User: The target is HTH-type transcriptional activator RhaS.
Target sequence: MSRRTFTRHFHKATGMTVVEWLVSERLRRGRELLETTSLSVETIAEKIGFHTATSFRQHFRHRHQVSPRDWRKTFGETA
Starting nanobody, numbered straight along the chain: QVQLVETGGGLVQAGGSLRLSCAASGRISSNLVMAWFRQAPGTEREFVALISPKGRAHYADSVKGRFVISRDNDKNMAYLQMNSLKSEDTAIYYCGAVDKADLYGFVSVESFAYWGQGTQVTVSS

Backbone model:
């Protein structure tokens, strides 16, 4: 399957671009790591593929309307 | 499938205290997030406080240090203890709930699936 054909099929099936889906999946993984580990926000950003912790914090706050730290304080298993 | 009923609203003098209760009934999972929002006339419904299934709280900056959210999972109750009340706290207070798996953003009205009818809190000066 060519990259172009996959991208078109993906958008038709999901209603989002591959890039939008990748950001969404990175944030979901980040949320899981915040809840299940004690890794720093900086380490999490790196592990899930964000270029900087600042970018991760900005995207996370935009999507979830609180900081990664506040999410962990509220829902973290390891607090 | 979850019903929420608020009680405890009323008229109170500035500086006073009031305790709101929210009773949940129906199909209640062990993963239910509960929250309080409020709405003053002419404004949008705004976040006040949230409590996780395990009892950890998050507060709006405007109420930190004055309000305390708590829950009793055996009774399926959430509570909002409101202290040092100010006239700007006057609003209809709504209890909201959502399964944690469905929580998108926890200060957003759109993230909550279930709502009570609201209870009026009026703070007189």
């Amino acid at each position: 399957m060519s990259r172009r054909t996959f991208t078109r099929h993906f958008h038709k099936a999901t209603g989002m671009t591959v890039v939008e889906w990748l950001v969404s999946e990175r944030l979901r993984r980040g949320r899981e790591l915040l809840e299940t580990t004690s890794l720093s926000v900086e380490t999490i950003a790196e592990k899930i593929g964000f270029h900087t912790a600042t970018s991760f914090r900005q995207h996370f706050r935009h999507r979830h309307q609180v900081s990664p730290r506040d999410w962990r304080k509220t829902f973290g298993e390891t607090a | 499938q979850v019903q929420l009923v608020e009680t405890g609203g009323g008229l109170v003098q500035a500086g006073g205290s009031l305790r709101l209760s929210c009773a949940a009934s129906g199909r209640i999972s062990s993963n239910l997030v509960m929250a309080w929002f409020r709405q003053a006339p002419g404004t949008e419904r705004e976040f006040v406080a949230l409590i996780s299934p395990k009892g950890r709280a998050h507060y709006a900056d405007s109420v930190k240090g004055r309000f305390v959210i708590s829950r009793d999972n055996d009774k399926n109750m959430a509570y909002l203890q409101m202290n040092s009340l100010k006239s700007e706290d006057t609003a209809i207070y709504y209890c909201g709930a959502v399964d944690k798996a469905d929580l998108y953003g926890f200060v957003s009205v759109e993230s909550f699936a279930y709502w009570g009818q609201g209870t009026q809190v009026t703070v007189s000066s």
The structures here are modelled, and the effect of every mutation is computed from scores of the interface; none of it has been measured in an experiment. Take F106P first, in CDR3. What is Phe106 doing in the starting design, and what happens when it becomes proline?

Expert: Phe106 of the binder lies against the target's Val66, Trp71 and Phe75, a largely greasy patch. The F106P variant ranks higher than the starting design, so proline is carried forward. Pro106 rests on the same three target residues, while two contacts elsewhere disappear: Val33 with Phe75, and Leu103 with Trp71. The contacts therefore don't explain the gain. One possibility is that proline, which is less flexible, helps hold the loop in a suitable shape.

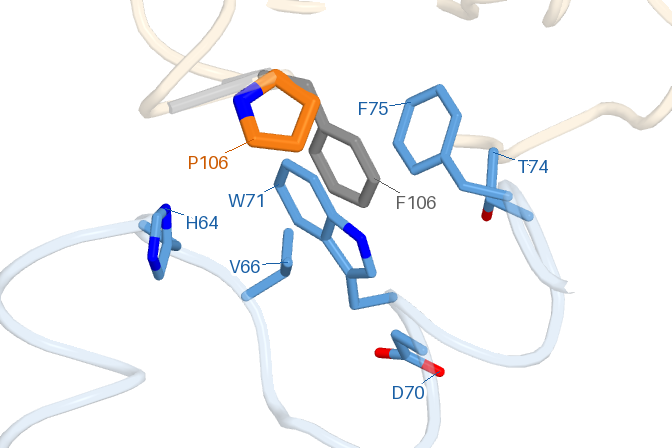
Close-up of F106P, with the old side chain in gray, the new one in orange, and target residues including Val66, Trp71 and Phe75 in blue. Only one of the repeated predictions is pictured each time, with dashes for its possible hydrogen bonds; the discussion ignores those that don't recur across predictions.

User: Now the working design has Pro106. Suppose R56Y in CDR2 and Y104Q in CDR3 are made together. What do those two residues touch beforehand?

Expert: Arg56 packs against the target's Thr74, and its side chain hydrogen-bonds to the backbone of Gly76. Tyr104 packs on the target's Arg63, and its own backbone hydrogen-bonds to His64. With both mutations, the variant is expected to be a much weaker binder, and the working design stays as it was. The model gives no dependable placement for Tyr56 or Gln104, so their new contacts can't be described. Tyrosine lacks arginine's positive charge and may not replace its hydrogen bond, but the loss can't be assigned to either mutation alone.

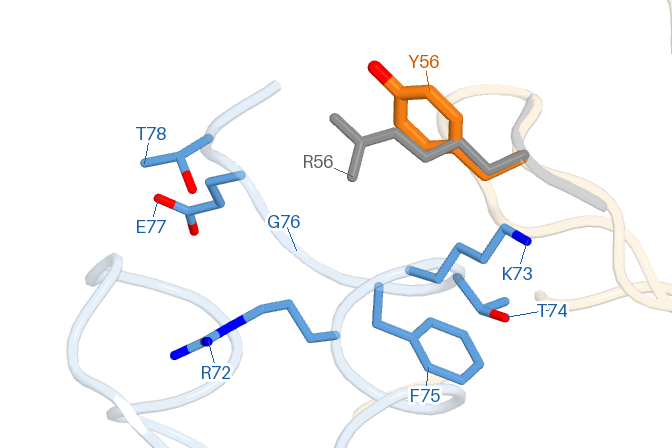
Close-up of R56Y laid onto the earlier design's pose, with target residues including Thr74 and Gly76.

User: What about a substitution that keeps the positive charge? Consider R56K, paired with G105P in CDR3.

Expert: Arg56 has the contacts just described, with Thr74 and the backbone of Gly76. Gly105 makes only slight contact with the target's His64 and Gln65. This variant is strongly disfavored by the calculation and is not kept. Neither Lys56 nor Pro105 settles into a position that can be trusted. Lysine keeps the charge but has a different end group, so charge alone may not be enough at position 56. Equally, proline could restrict the loop at 105, and the pair doesn't separate the two effects.

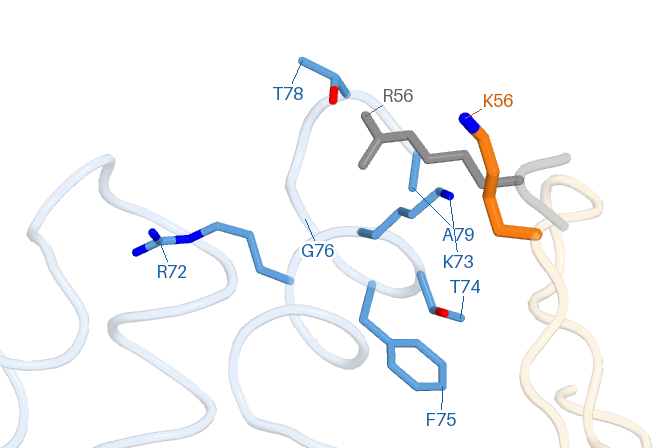
Close-up of R56K, with target residues including Thr74 and Gly76.

User: Next is a triple variant: R56L in CDR2, with K100D and S108H in CDR3. What is at stake at the two new positions?

Expert: Lys100 matters most of the two on paper. It forms a salt bridge with the target's Glu35 and packs on Phe75, though it also sits near the like-charged Arg31. Ser108 only grazes Gln65. The triple variant ranks far lower than the working design, which remains unchanged. No reliable contacts can be read for Leu56, Asp100 or His108. A plausible contributor is K100D, which would put a negative charge where a positive one had faced Glu35. Even so, three mutations changed at once, and none can be singled out.

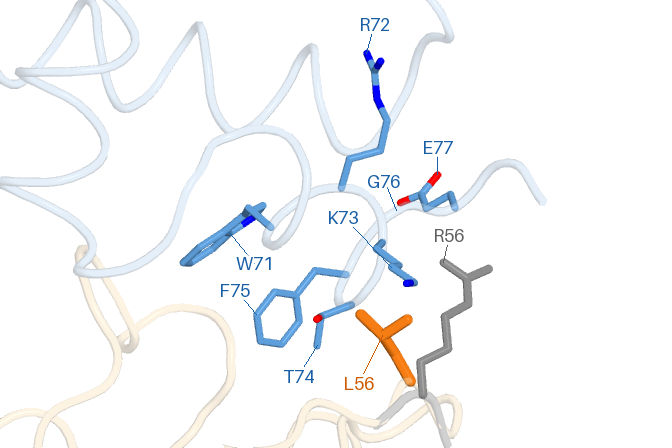
Close-up of R56L laid onto the earlier design's pose, with target residues including Thr74, Phe75 and Gly76.

User: Here is a single mutation: L103T, in CDR3. What does Leu103 contribute?

Expert: In the working design, Leu103 packs on the target's Phe75, greasy side chain against aromatic ring. Changing it to threonine is expected to give a much weaker binder, so leucine stays. The backbone of Thr103 now hydrogen-bonds to the target's Arg31, but the packing on Phe75 is gone. Threonine is smaller and more polar, so it probably makes a poorer partner for that ring. Because this mutation stands alone, the predicted loss does belong to position 103.

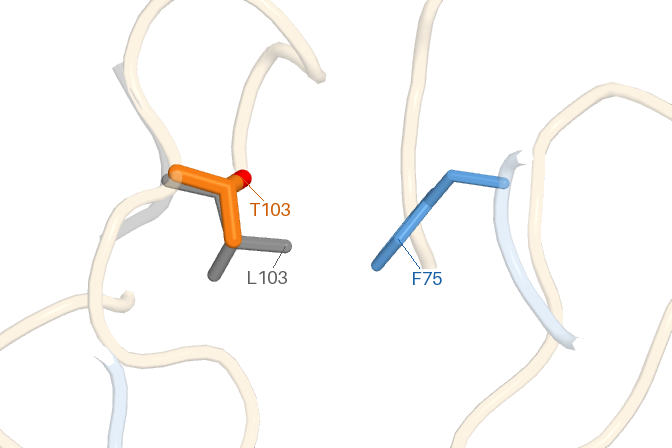
Close-up of L103T beside the target's Phe75.

User: Back in CDR2, what if R56E and its neighbor A57V are introduced together?

Expert: Arg56 is again the residue with the substantial contacts, to Thr74 and the backbone of Gly76; Ala57 scarcely reaches Thr74. The calculation strongly disfavors this pair, and the working design is retained. The modelled positions of Glu56 and Val57 are too uncertain to interpret. Glutamate reverses arginine's charge and would not be expected to make the same hydrogen bond to a backbone, which may account for part of the drop. The bulkier Val57 could also contribute.

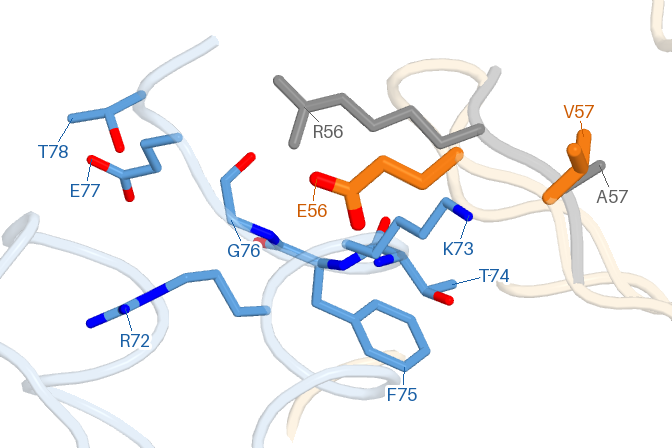
Close-up of R56E and A57V laid onto the earlier design's pose, with target residues including Thr74 and Gly76.

User: And a small polar residue at 56? Let's take R56T with K100L, which swaps a charged side chain in CDR3 for a greasy one.

Expert: Two established sets of contacts are involved: Arg56 with Thr74 and Gly76, and Lys100 with Glu35 and Phe75. The double variant ranks far below the working design and is set aside. Neither new side chain has a trustworthy placement. Leucine could in principle pack near Phe75, but it has no charge with which to pair with Glu35, so losing that salt bridge is a reasonable suspect. Threonine is also much shorter than arginine, and the two effects remain tangled.

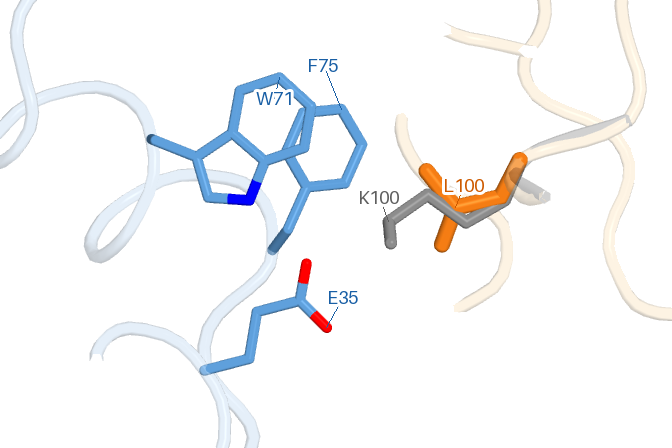
Close-up of K100L laid onto the earlier design's pose, with the target's Glu35, Trp71 and Phe75.

User: Now a pair spanning two loops: H58Y in CDR2 and Y104E in CDR3. What are the old residues touching?

Expert: His58 packs on the target's Asp70. Tyr104 packs on Arg63, with its backbone hydrogen-bonded to His64. This variant is expected to be a stronger binder, and both mutations join the working design. Tyr58 now packs on Val66 as well as Asp70. Glu104 forms salt bridges with Arg31 and Arg63 while keeping the backbone hydrogen bond to His64. A negative side chain suits that pair of positive target residues, and the larger aromatic ring at 58 covers more surface. How much each mutation contributes is unknown.

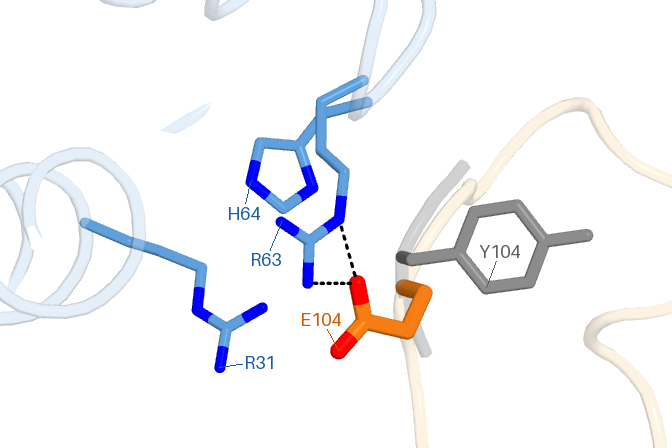
Close-up of Y104E, with the target's Arg31, Arg63 and His64.

User: With Tyr58 and Glu104 in place, what does K100G do on its own?

Expert: Lys100 holds its salt bridge with the target's Glu35 and packs on Phe75. Without that side chain, the variant is predicted to bind far more weakly, so lysine is kept. The model offers no firm picture of the contacts around Gly100. Glycine has no side chain to supply either the charge or the packing, which probably explains the loss. Here nothing else changes, so the predicted cost can be tied to position 100 directly.

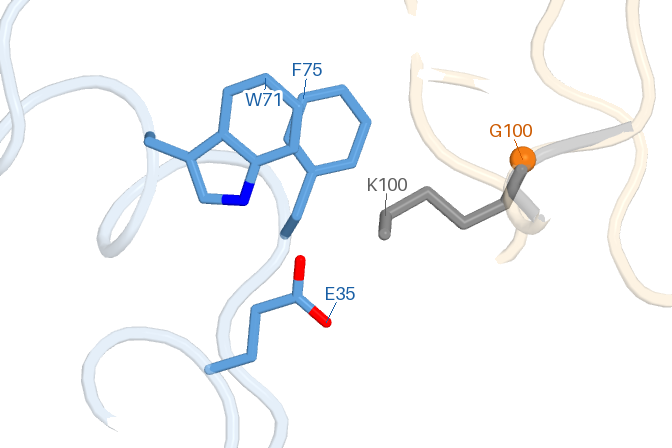
Close-up of K100G laid onto the earlier design's pose, with the target's Glu35, Trp71 and Phe75.

User: Consider three mutations at once: R56Y again, plus E104N and P106S in CDR3.

Expert: All three positions have contacts to lose. Arg56 engages Thr74 and Gly76, Glu104 pairs with Arg31 and Arg63 and bonds through its backbone to His64, and Pro106 packs on Val66, Trp71 and Phe75. The calculation disfavors the variant by a wide margin, and none of the mutations is adopted. No new contacts can be assigned with confidence. Asparagine is uncharged, so it can't form Glu104's salt bridges, a likely but unproven part of the problem.

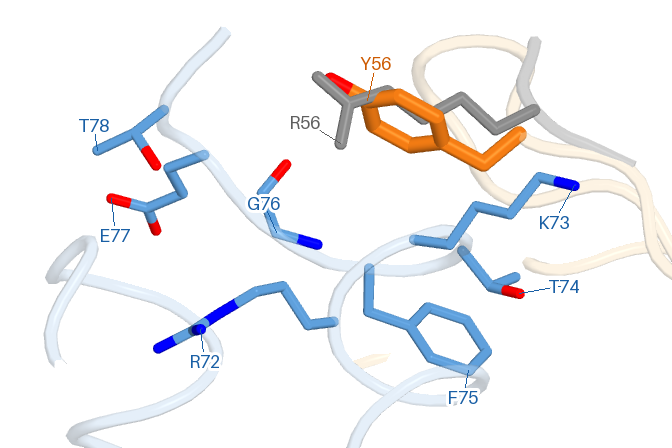
Close-up of R56Y laid onto the earlier design's pose, with target residues including Thr74 and Gly76.

User: Another triple: S52Q and K54Y in CDR2, with P106L in CDR3. What does Ser52 do?

Expert: The side chain of Ser52 hydrogen-bonds to the backbone of the target's Thr74, and the residue packs on Thr74 and Phe75. Lys54 only brushes Glu77, while Pro106 has its packing on Val66, Trp71 and Phe75. Together these mutations rank far lower, and the working design carries on unaltered. The placements of Gln52, Tyr54 and Leu106 are all unclear. Glutamine is considerably larger than serine and may not fit the same close contact, but the calculation doesn't isolate that mutation from the other two.

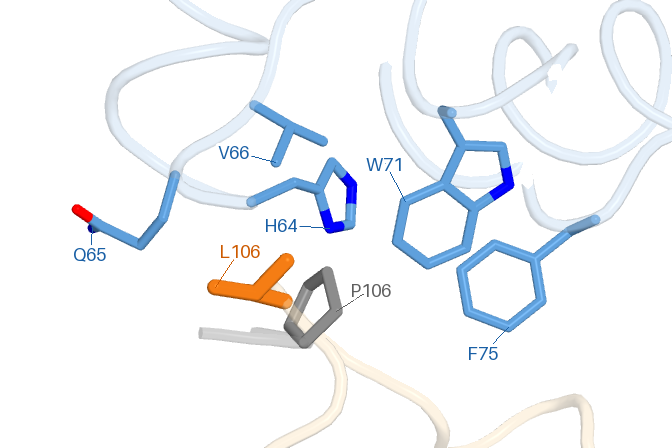
Close-up of P106L, with target residues including Val66, Trp71 and Phe75.

User: Staying in CDR3, take G105S, V107R and S111G together. How involved are those residues?

Expert: Only lightly. Gly105 just reaches His64, Val107 lightly touches Gln65 and Val66, and Ser111 has no steady contact with the target. The variant ranks higher, and all three mutations are carried forward. Arg107 packs on Gln65 and Val66, and its backbone hydrogen-bonds to Gln65. Ser105 makes slight contact with Arg63 and Gln65, and the backbone of the unchanged Ser108 gains a hydrogen bond to Gln65. In exchange, Pro106 loses its packing on Val66 and Phe75. Arginine's longer side chain probably helps it cover more of the target, though credit belongs to the trio as a whole.

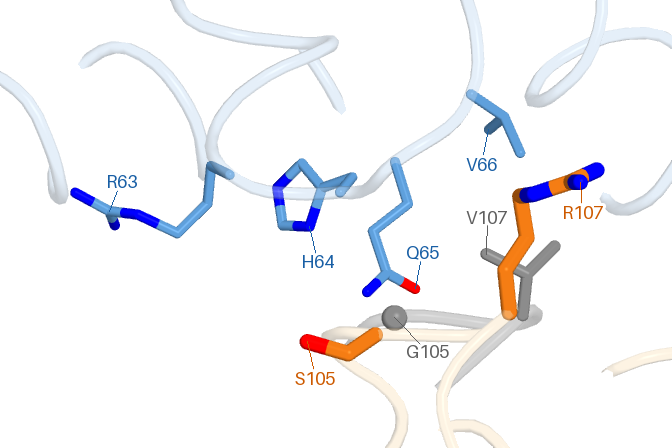
Close-up of V107R and G105S, with the target's Arg63, His64, Gln65 and Val66.

User: Using that updated working design, what if K54R in CDR2 is combined with F112Y in CDR3?

Expert: Lys54 makes only slight contact with the target's Glu77, and Phe112 has no steady target contact. The variant comes out about level with the working design, so neither mutation is adopted. Arg54 does pack on Glu77, and its side chain hydrogen-bonds to that residue's backbone; Tyr112 remains without a steady contact. The added contacts bring no predicted gain, and the model doesn't show why.

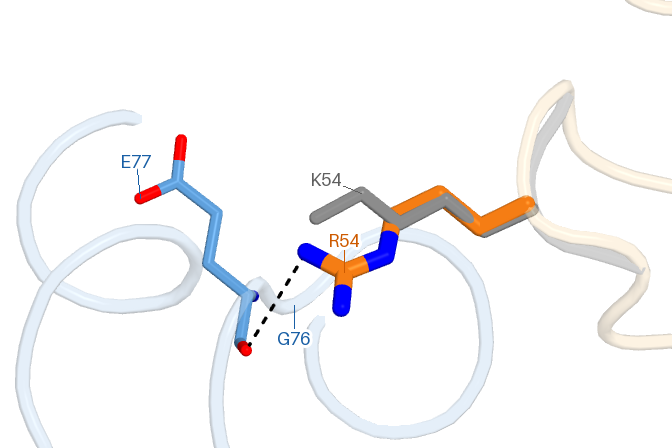
Close-up of K54R, with the target's Gly76 and Glu77.

User: Does K54R look different beside E110G, another CDR3 mutation?

Expert: Lys54 starts from the same light touch on Glu77, and Glu110 has no lasting contact with the target. Their replacement leaves the predicted ranking essentially unchanged, and the working design stands. This time Arg54 only skims Gly76 and Glu77, and Gly110 is also free of steady contact. With so little altered at the interface, a near-neutral result is unsurprising.

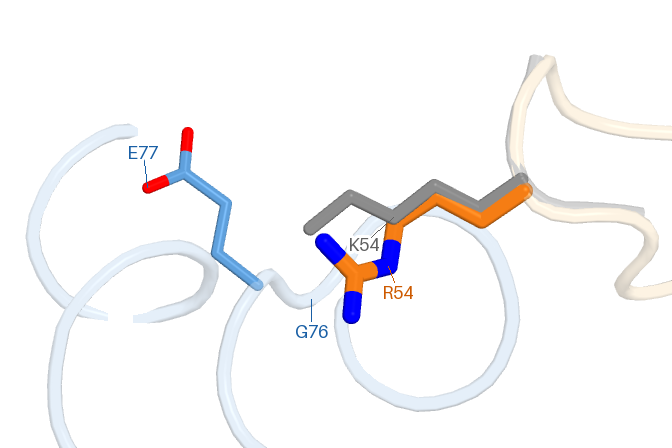
Close-up of K54R in the variant with E110G, showing the target's Gly76 and Glu77.

User: Add P53S to that pair, giving P53S, K54R and E110G.

Expert: Pro53 sits next to Lys54 in CDR2 but has no steady target contact of its own; Glu110 has none either, and Lys54 barely meets Glu77. The calculation favors neither this variant nor the working design, which is retained. Ser53 and Gly110 make no steady contacts, and Arg54 again has only slight ones with Gly76 and Glu77. The mutations probably matter little because they lie at or beyond the edge of the contact area.

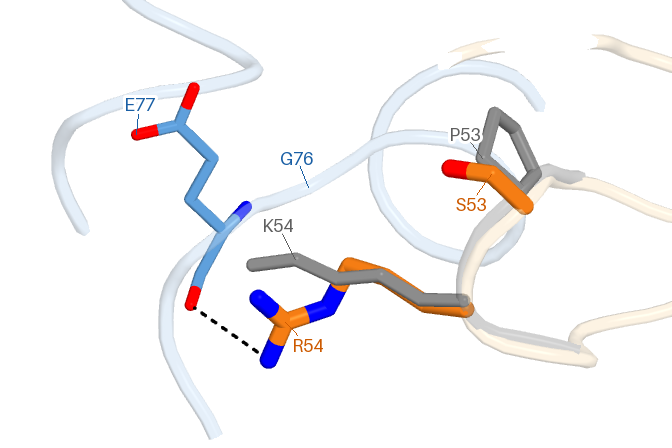
Close-up of K54R and P53S, with the target's Gly76 and Glu77.

User: What about K54R with A113S, late in CDR3?

Expert: Ala113 has no steady contact with the target, and Lys54 contributes only its faint one to Glu77. The variant is expected to bind about as well as the working design, which isn't replaced. Arg54 packs on Glu77 and hydrogen-bonds through its side chain to the backbone there, while Ser113 touches nothing steadily. As in the variant with F112Y, the extra contacts don't translate into a better ranking.

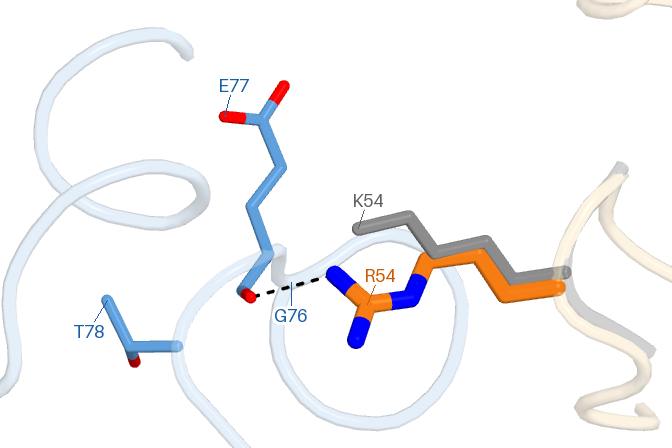
Close-up of K54R in the variant with A113S, showing the target's Gly76, Glu77 and Thr78.

User: And P53S with K54R, leaving Glu110 alone?

Expert: The old residues offer little: Pro53 has no steady contact, and Lys54 has its slight one with Glu77. There is no meaningful change in rank, and the working design is kept. Arg54 packs on Glu77 and its side chain hydrogen-bonds to the backbone of that residue, whereas Ser53 has no steady contact. Any benefit from the arginine appears too small to register, or is offset by something the contacts don't reveal.

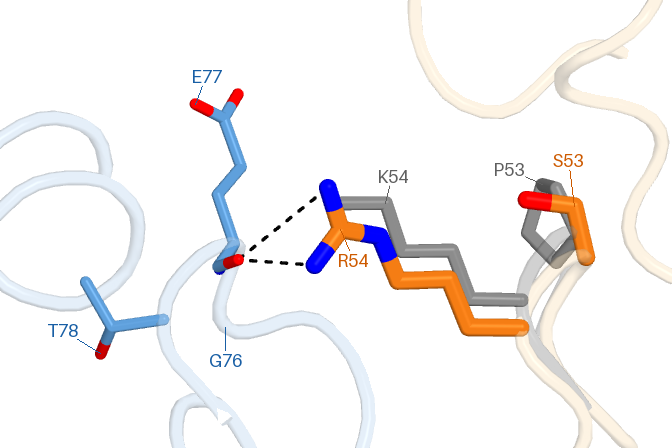
Close-up of K54R and P53S without E110G, showing the target's Gly76, Glu77 and Thr78.

User: Which design ranks best overall, and what does it carry?

Expert: The best is the variant that introduced G105S, V107R and S111G, on top of the earlier F106P, H58Y and Y104E. It ranks far higher than the starting design, although its modelled interface is only moderately certain.
Final sequence: QVQLVETGGGLVQAGGSLRLSCAASGRISSNLVMAWFRQAPGTEREFVALISPKGRAYYADSVKGRFVISRDNDKNMAYLQMNSLKSEDTAIYYCGAVDKADLESPRSVEGFAYWGQGTQVTVSS

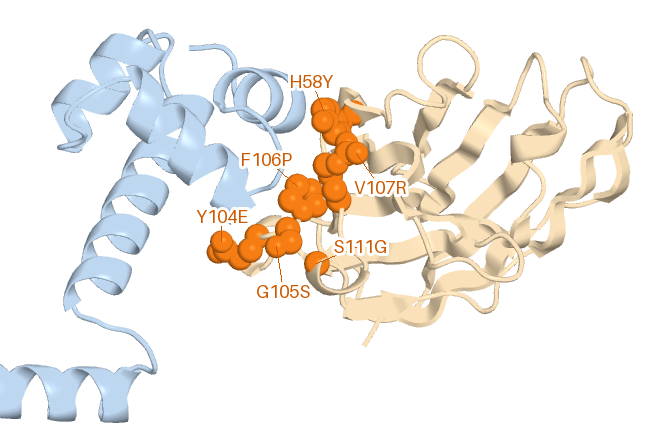
The whole final complex, with the target in pale blue, the binder in pale orange, and the side chains that differ from the start as orange spheres.

User: So what does this target want from a binder?

Expert: The predictions favor a greasy residue at 103 to pack on the target's Phe75, and a long, positive one at 100 to pair with Glu35 and pack on Phe75. These are the firmest lessons, since L103T and K100G each fail alone. Keeping Arg56 and Ser52 is also favored, for their contacts around Thr74, Phe75 and Gly76. Every replacement tried there ranks far lower, but always alongside other mutations.

At 58, a large aromatic side chain suits Val66 and Asp70. At 104, a negative one suits the neighborhood of Arg31 and Arg63, though the final model retains only the backbone hydrogen bond to His64, so those salt bridges are less certain. Those two mutations improved the ranking together. Proline at 106 is favored over phenylalanine, while serine and leucine there appear only in failed combinations. Arginine at 107 seems useful beside Gln65 and Val66, with its credit shared with the mutations at 105 and 111.

What to avoid is removing or reversing the charge at 100, or trading Leu103 for something small and polar. Changing Arg56 also looks risky, even to lysine. K54R, and the changes tried at 53, 110, 112 and 113, seem tolerated but bring no predicted gain, so extra contact with Glu77 is not a priority.